# Editing a minibinder against FliT

The target is flagellar protein FliT from the PVC group of bacteria, possibly a single domain of it. Its binding site is largely helical and mixes nonpolar side chains with lysines and arginines.

Target sequence: MNVQDLLEQLDVIEGRLERSFCQGRFDTFNQLLSDRLVLLKQARQLPDNECLFQHAREQSARWKELLAKTIHDQRQRQEQNRKIKGYGRGGVRPGRVLNRSV

Starting binder, 87 residues: MSELEKAVEEFREAYLKFKAIMEKKGKKIDDIEEILDDLKKGIGYAYFRLELADIIAITDDLTEEEKKIIEKMEKLGEKIIKLLKEQ

Folding the sequences together gives this model.
């Protein structure tokens, strides 16, 4: 198997990562990351692999950014859920929300 | 401390050691400490898996000791996945 064959397989996995991410199927997403790791380990054993790894790192940076945004949104949702659970304390308190005109 | 928490802390220690070695070599390794702290709270684990894969991708010029640190991180990553599924 050569670098071009592995790059093609890596691109197939990237498409599946995109679909599972959009569907919110993070168990599937994590399994695909395991499959991706296997391909990267194989590519390390081949000559002339630098462009493949640069491509893989660029895709990884994009995924890390998207995952970080998703984690941030989950934190915001959990914070709002805590405020909703506080209804029984005599009303809704917005908390320390420092709203600014933008 | 739970088995999961112990595995995460062991991974964090290995990661920080590896990161320090790579930075001395002039290679940039992402700072994932904040994401590791969130590992138990949702999808932060996928971020962790991506960082592990990136570390493995740059290992072709490492010493045997450095390769063992990466192997330890890889084994701990697999253990963390297994423990998350069992909880």

Every structure and change in binding here comes from a computer's assessment of predicted interfaces, not from measurement. Each step edits the baseline, the best design so far. Residues belong to the binder unless marked as the target's.

## Step 1: D38I

D38, in helix 2, forms a salt bridge with target R75. Can isoleucine take its place?

Result: The edit is disfavored by the calculation, and no reliable pose emerges. Beyond removing the charge, isoleucine branches near the backbone, which may suit this helix poorly.

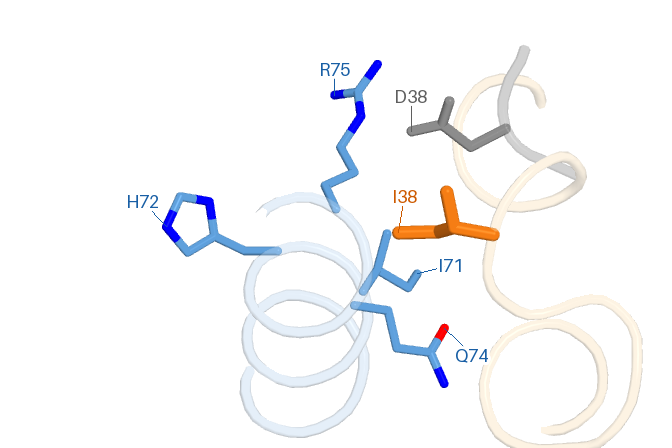
D38I laid onto the baseline pose, with the old side chain gray, the new one orange and target I71, H72, Q74 and R75 blue. Here and below, any dashes link polar atoms that lie close in one sampled model; the text counts only contacts that most of the models share.

## Step 2: D38M

What if flexible methionine replaces that same partner of target R75?

Result: The calculation is indifferent, so D38 stays. M38 rests against target A68 and I71, perhaps offsetting the lost salt bridge with nonpolar contact.

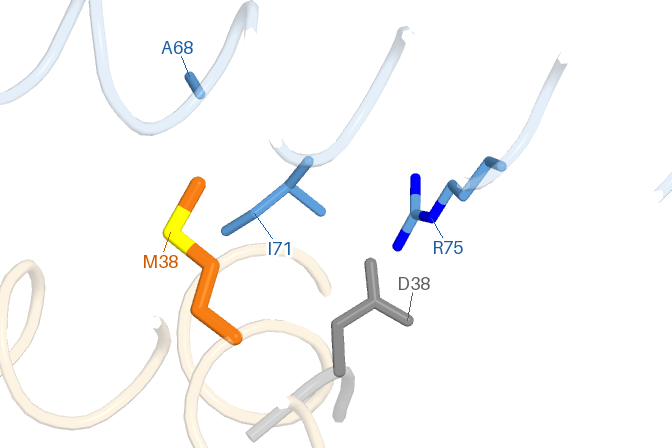
D38M with target A68, I71 and R75.

## Step 3: K41A, L50F, E74L

K41 in helix 2 grazes target Q74, L50 in helix 3 nestles among target L33, S60, W63 and K64, and E74 in helix 4 pairs with target K41. What does changing all three do?

Result: The trio is neither favored nor disfavored, and is dropped. F50 additionally reaches target F29, R36 and L67, A41 has no lasting contact, and L74 brushes target L37. Added packing may balance the lost charge pair.

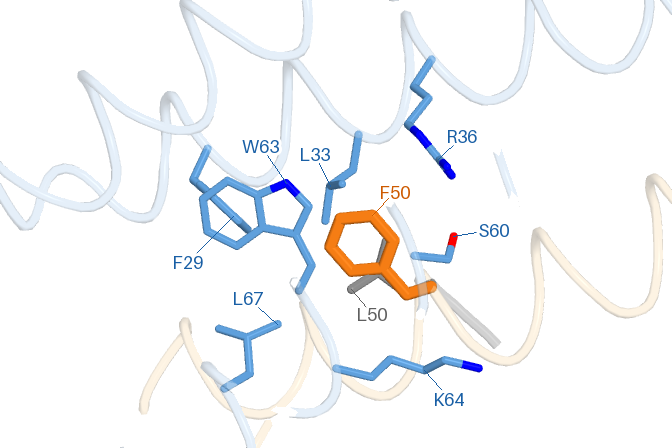
L50F among target F29, L33, R36, W63 and L67.

## Step 4: L50P

Can proline fill leucine's place against target L33 and W63?

Result: It is strongly disfavored, and the binder cannot be placed with confidence. Proline lacks the backbone hydrogen a helix needs, so it probably distorts helix 3.

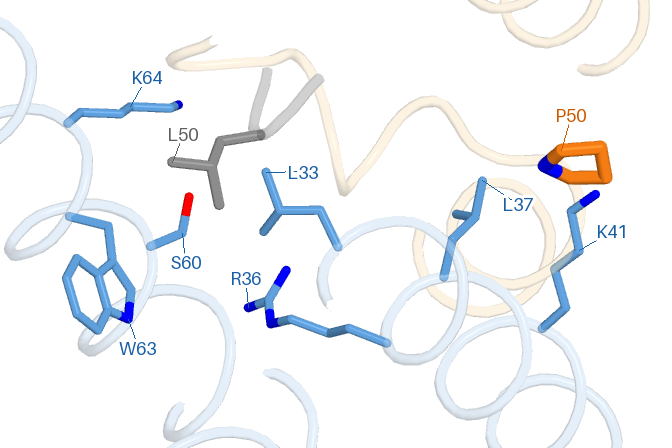
L50P laid onto the baseline pose, near target L33, S60, W63 and K64.

## Step 5: A46T, D54Y, T59D

In helix 3, A46 touches target F29 and L67, while D54 bonds to target S60 and K64. Loop residue T59 makes a backbone hydrogen bond to target R44. How do these replacements fare?

Result: The calculation strongly disfavors them and yields no dependable pose. Losing D54's polar bonds is a plausible cause, but no edit is isolated.

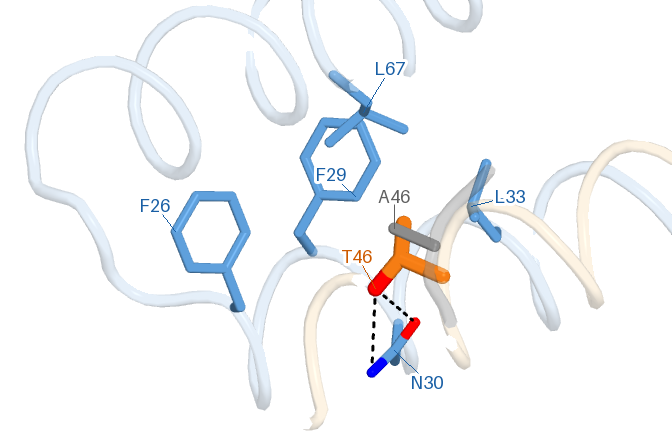
A46T beside target F26, F29, L33 and L67.

## Step 6: L50W, A57M

L50 lies against target L33 and W63, and A57, farther along helix 3, against target F53. What happens when both grow?

Result: The pair is disfavored, with its placement uncertain. Tryptophan may be too bulky where phenylalanine is tolerated, though M57 could contribute.

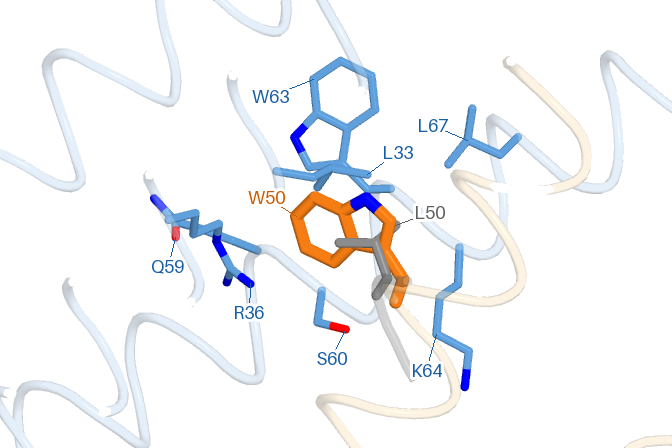
L50W with target L33, S60, W63 and K64.

## Step 7: R49F, A57E

R49, in helix 3, contacts target L33 and hydrogen-bonds to target S34, while A57 meets target F53. Do a ring and an acid suit these places?

Result: Together they are disfavored, and no trustworthy contacts are available. Phenylalanine cannot supply arginine's side-chain hydrogen bond, which may matter.

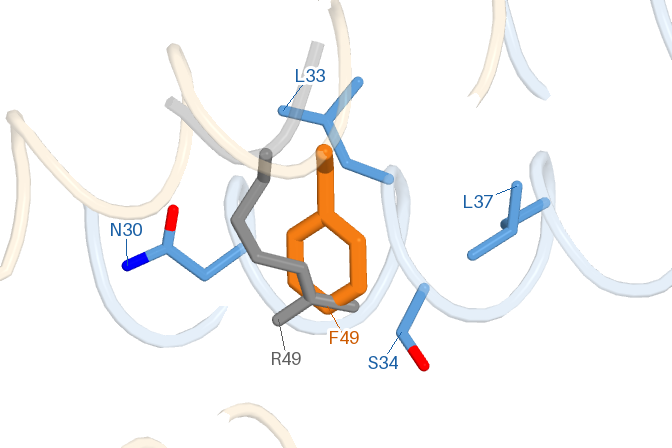
R49F near target N30, L33, S34 and L37.

## Step 8: I35L, I43W

I35 in helix 2 skims target I71, and loop residue I43 lies on target F26, L67, T70 and I71. What does reshaping this nonpolar patch do?

Result: The calculation has no real preference, so the baseline stands. L35 settles on target I71 and W43 reaches target F21 and G24, but A46 loses target L67. The changes may cancel.

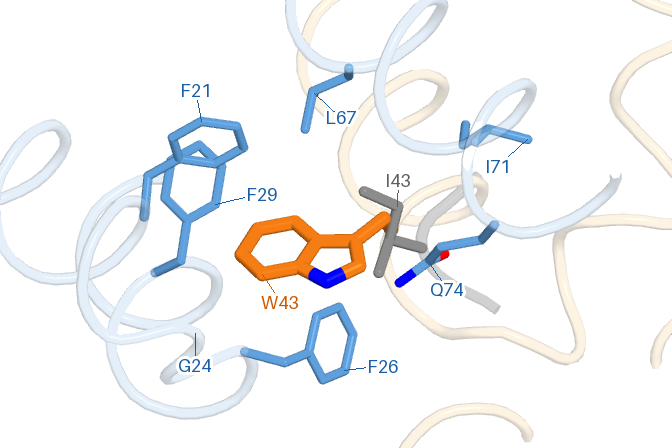
I43W among target F21, G24, F26, L67 and I71.

## Step 9: A46M, Y47M, A57E

Along helix 3, A46 touches target F29 and L67, Y47 target K64 and L67, and A57 target F53. What comes of two methionines and a glutamate?

Result: This set is favored by the calculation and becomes the baseline. The pose shifts: M46 adds target F26 and L33, M47 adds target I71, and E57 keeps target F53 while forming a salt bridge with target R57. Fuller packing and charge pairing may both help, though their shares are unknown.

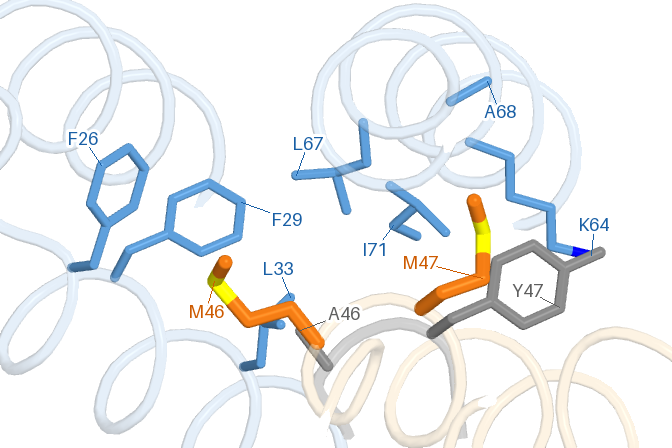
A46M and Y47M with target F26, F29, L33, K64, L67 and I71.

## Step 10: E78A

In this baseline, E78 in helix 4 forms a salt bridge with target K41. Will alanine serve?

Result: The edit is strongly disfavored. A78 makes no persistent contact, the pose moves, and M47 loses target I71. The bridge probably helps hold the binder in position.

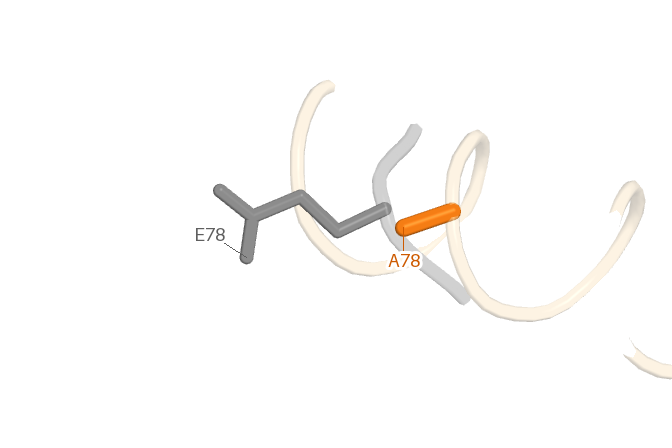
E78A, with the old binder laid onto the new pose and no target residue near enough to draw.

## Step 11: D38E, M47W, E74Y

D38 pairs with target R75, E74 now pairs with target R44, and M47 touches target K64, L67 and I71. How do larger side chains compare?

Result: The calculation disfavors them. In a shifted pose, E38 only grazes target R75, W47 misses target I71, and Y74 leans on target L37. Lost salt bridges, including E34's to target R75, are a likely cost.

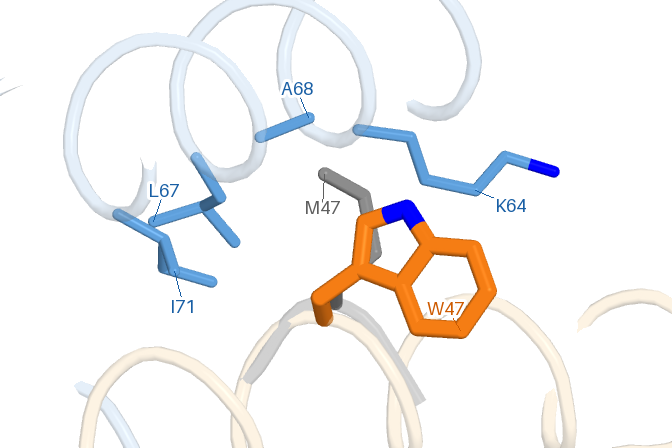
M47W beside target K64, L67, A68 and I71.

## Step 12: L50G, I56D

L50 sits against target L33 and W63, while I56, also in helix 3, rests on target L37 and K41. Can glycine and aspartate substitute?

Result: The pair is strongly disfavored and has no convincing pose. Both edits remove nonpolar bulk, and glycine may also loosen the helix.

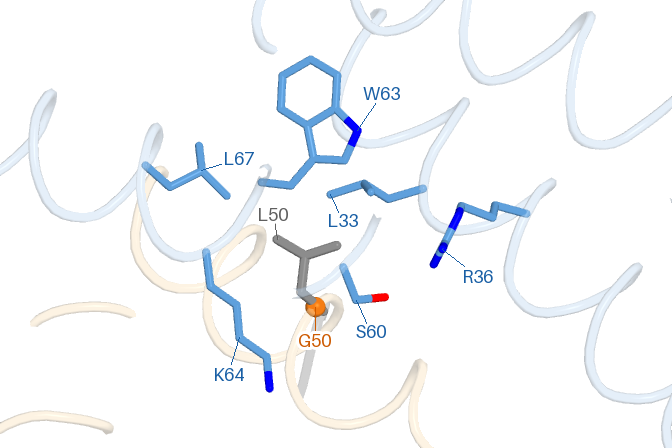
L50G with target L33, S60, W63 and K64.

## Step 13: R49K, I70Q

R49 now hydrogen-bonds to target N30 and touches target L33, whereas I70 in helix 4 has no regular target contact. What do lysine and glutamine change?

Result: The calculation strongly favors the pair, and both carry forward. K49 bonds to target N30, including its backbone, and to target S34, while Q70 stays off the interface. I43 gains target L67, T70 and I71, although D38's bridge goes. Lysine may fit this polar patch more neatly, but Q70 could act indirectly.

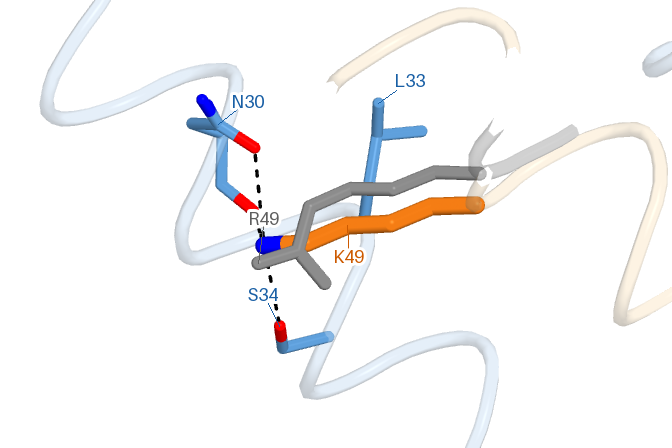
R49K with target N30, L33 and S34.

## Step 14: A53W

A53, in helix 3, lightly touches target R36, L37 and L40. How does tryptophan do here?

Result: It is strongly disfavored. W53 presses on target L37 and L40, but I43 loses target L67, T70 and I71. The bulky ring may pry another part of the interface away.

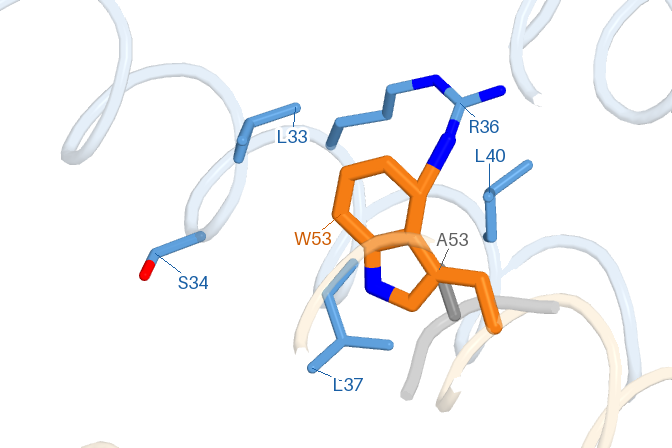
A53W near target R36, L37 and L40.

## Step 15: M47Y

M47 currently contacts target K64 and L67. What if the original tyrosine returns?

Result: The reversal is favored and joins the baseline. Y47 lies along target K64, A68 and I71, while E34 and D38 engage target R75. The ring probably suits the present pose, suggesting that step 9's gain comes from its other edits.

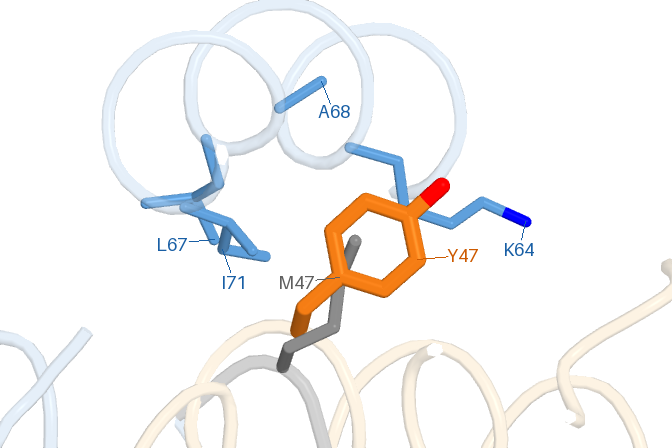
M47Y with target K64, L67, A68 and I71.

## Step 16: D54E

D54 hydrogen-bonds to target R57 and S60 and pairs with target K64. Does the acid's length matter?

Result: The calculation finds them about equal, so D54 remains. E54 loses the hydrogen bonds but touches target S60 and keeps the salt bridge, which may suffice.

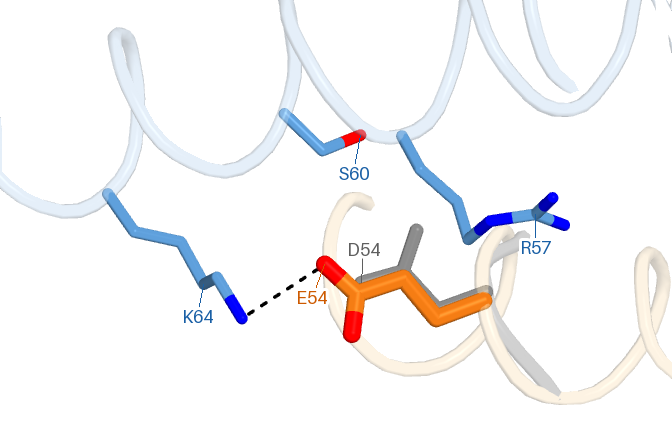
D54E beside target R57, S60 and K64.

## Step 17: L50A, E74K, I81H

L50 contacts target L33 and W63. In helix 4, E74 pairs with target K41 and R44, and I81 brushes target L37. How does this combination fare?

Result: It is strongly disfavored, leaving no credible pose. Alanine probably underfills the leucine's site, and K74 may repel the target's positive charges, though neither effect is isolated.

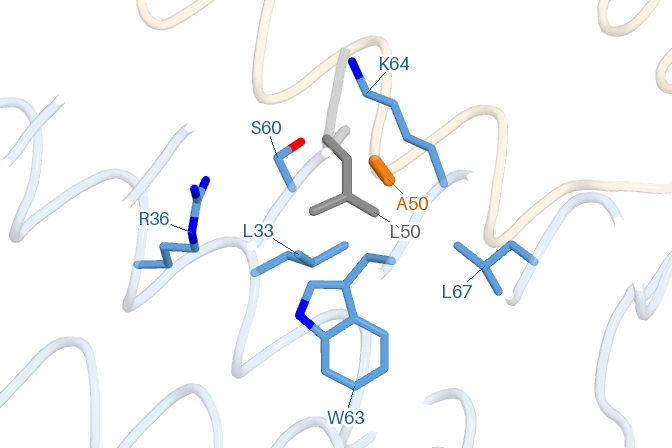
L50A among target L33, S60, W63 and K64.

## Step 18: G44W

Loop residue G44 shares a backbone-to-backbone hydrogen bond with target V102. What happens when it gains a side chain?

Result: The calculation strongly disfavors the edit. W44 meets target I71 and R75, but the backbone bond disappears, as does Y45's bond to target S101. Glycine probably lets the target's tail lie close.

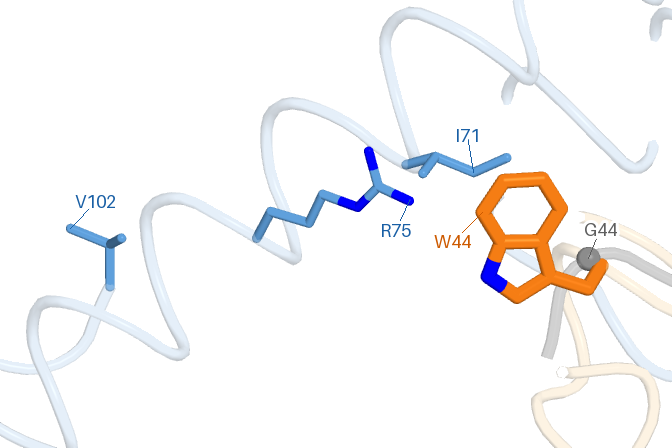
G44W with target I71, R75 and V102.

## The final design

The best design is that of step 15, strongly favored over the start and predicted with a confident interface. It carries A46M, R49K, A57E and I70Q.

Final sequence: MSELEKAVEEFREAYLKFKAIMEKKGKKIDDIEEILDDLKKGIGYMYFKLELADIIEITDDLTEEEKKIQEKMEKLGEKIIKLLKEQ

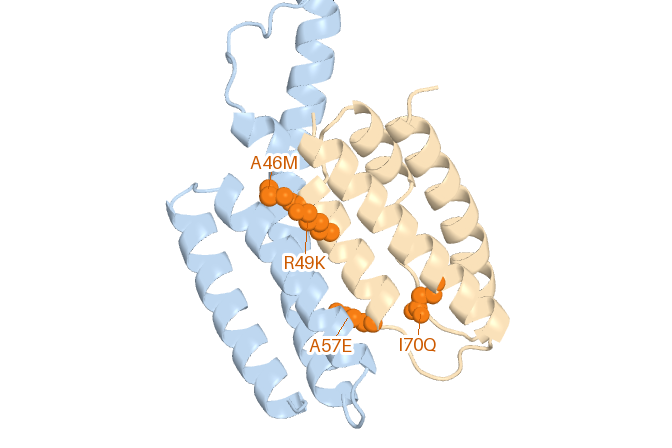
The final complex, with the target pale blue, the binder pale orange and side chains that differ from the start as orange spheres.

## What does FliT want from a binder?

The predictions favor a nonpolar face on helix 3: M46 against target F29, L33 and L67, Y47 along target K64, A68 and I71, and L50 against target L33 and W63. Beside them, K49 donates hydrogen bonds to target N30 and S34.

Around this core, they favor acids facing positive charges: E34 and D38 at target R75, D30, E51 and D54 at target K64, E57 at target R57, and E74 and E78 at target K41. E78 has the clearest individual support, whereas D38 can give way to methionine. M46, K49 and E57 are supported only in combinations.

The predictions argue against proline at 50 and tryptophan at 44 or 53. Less certainly, since other edits accompany them, they also discourage tiny residues or tryptophan at 50 and a positive charge at 74.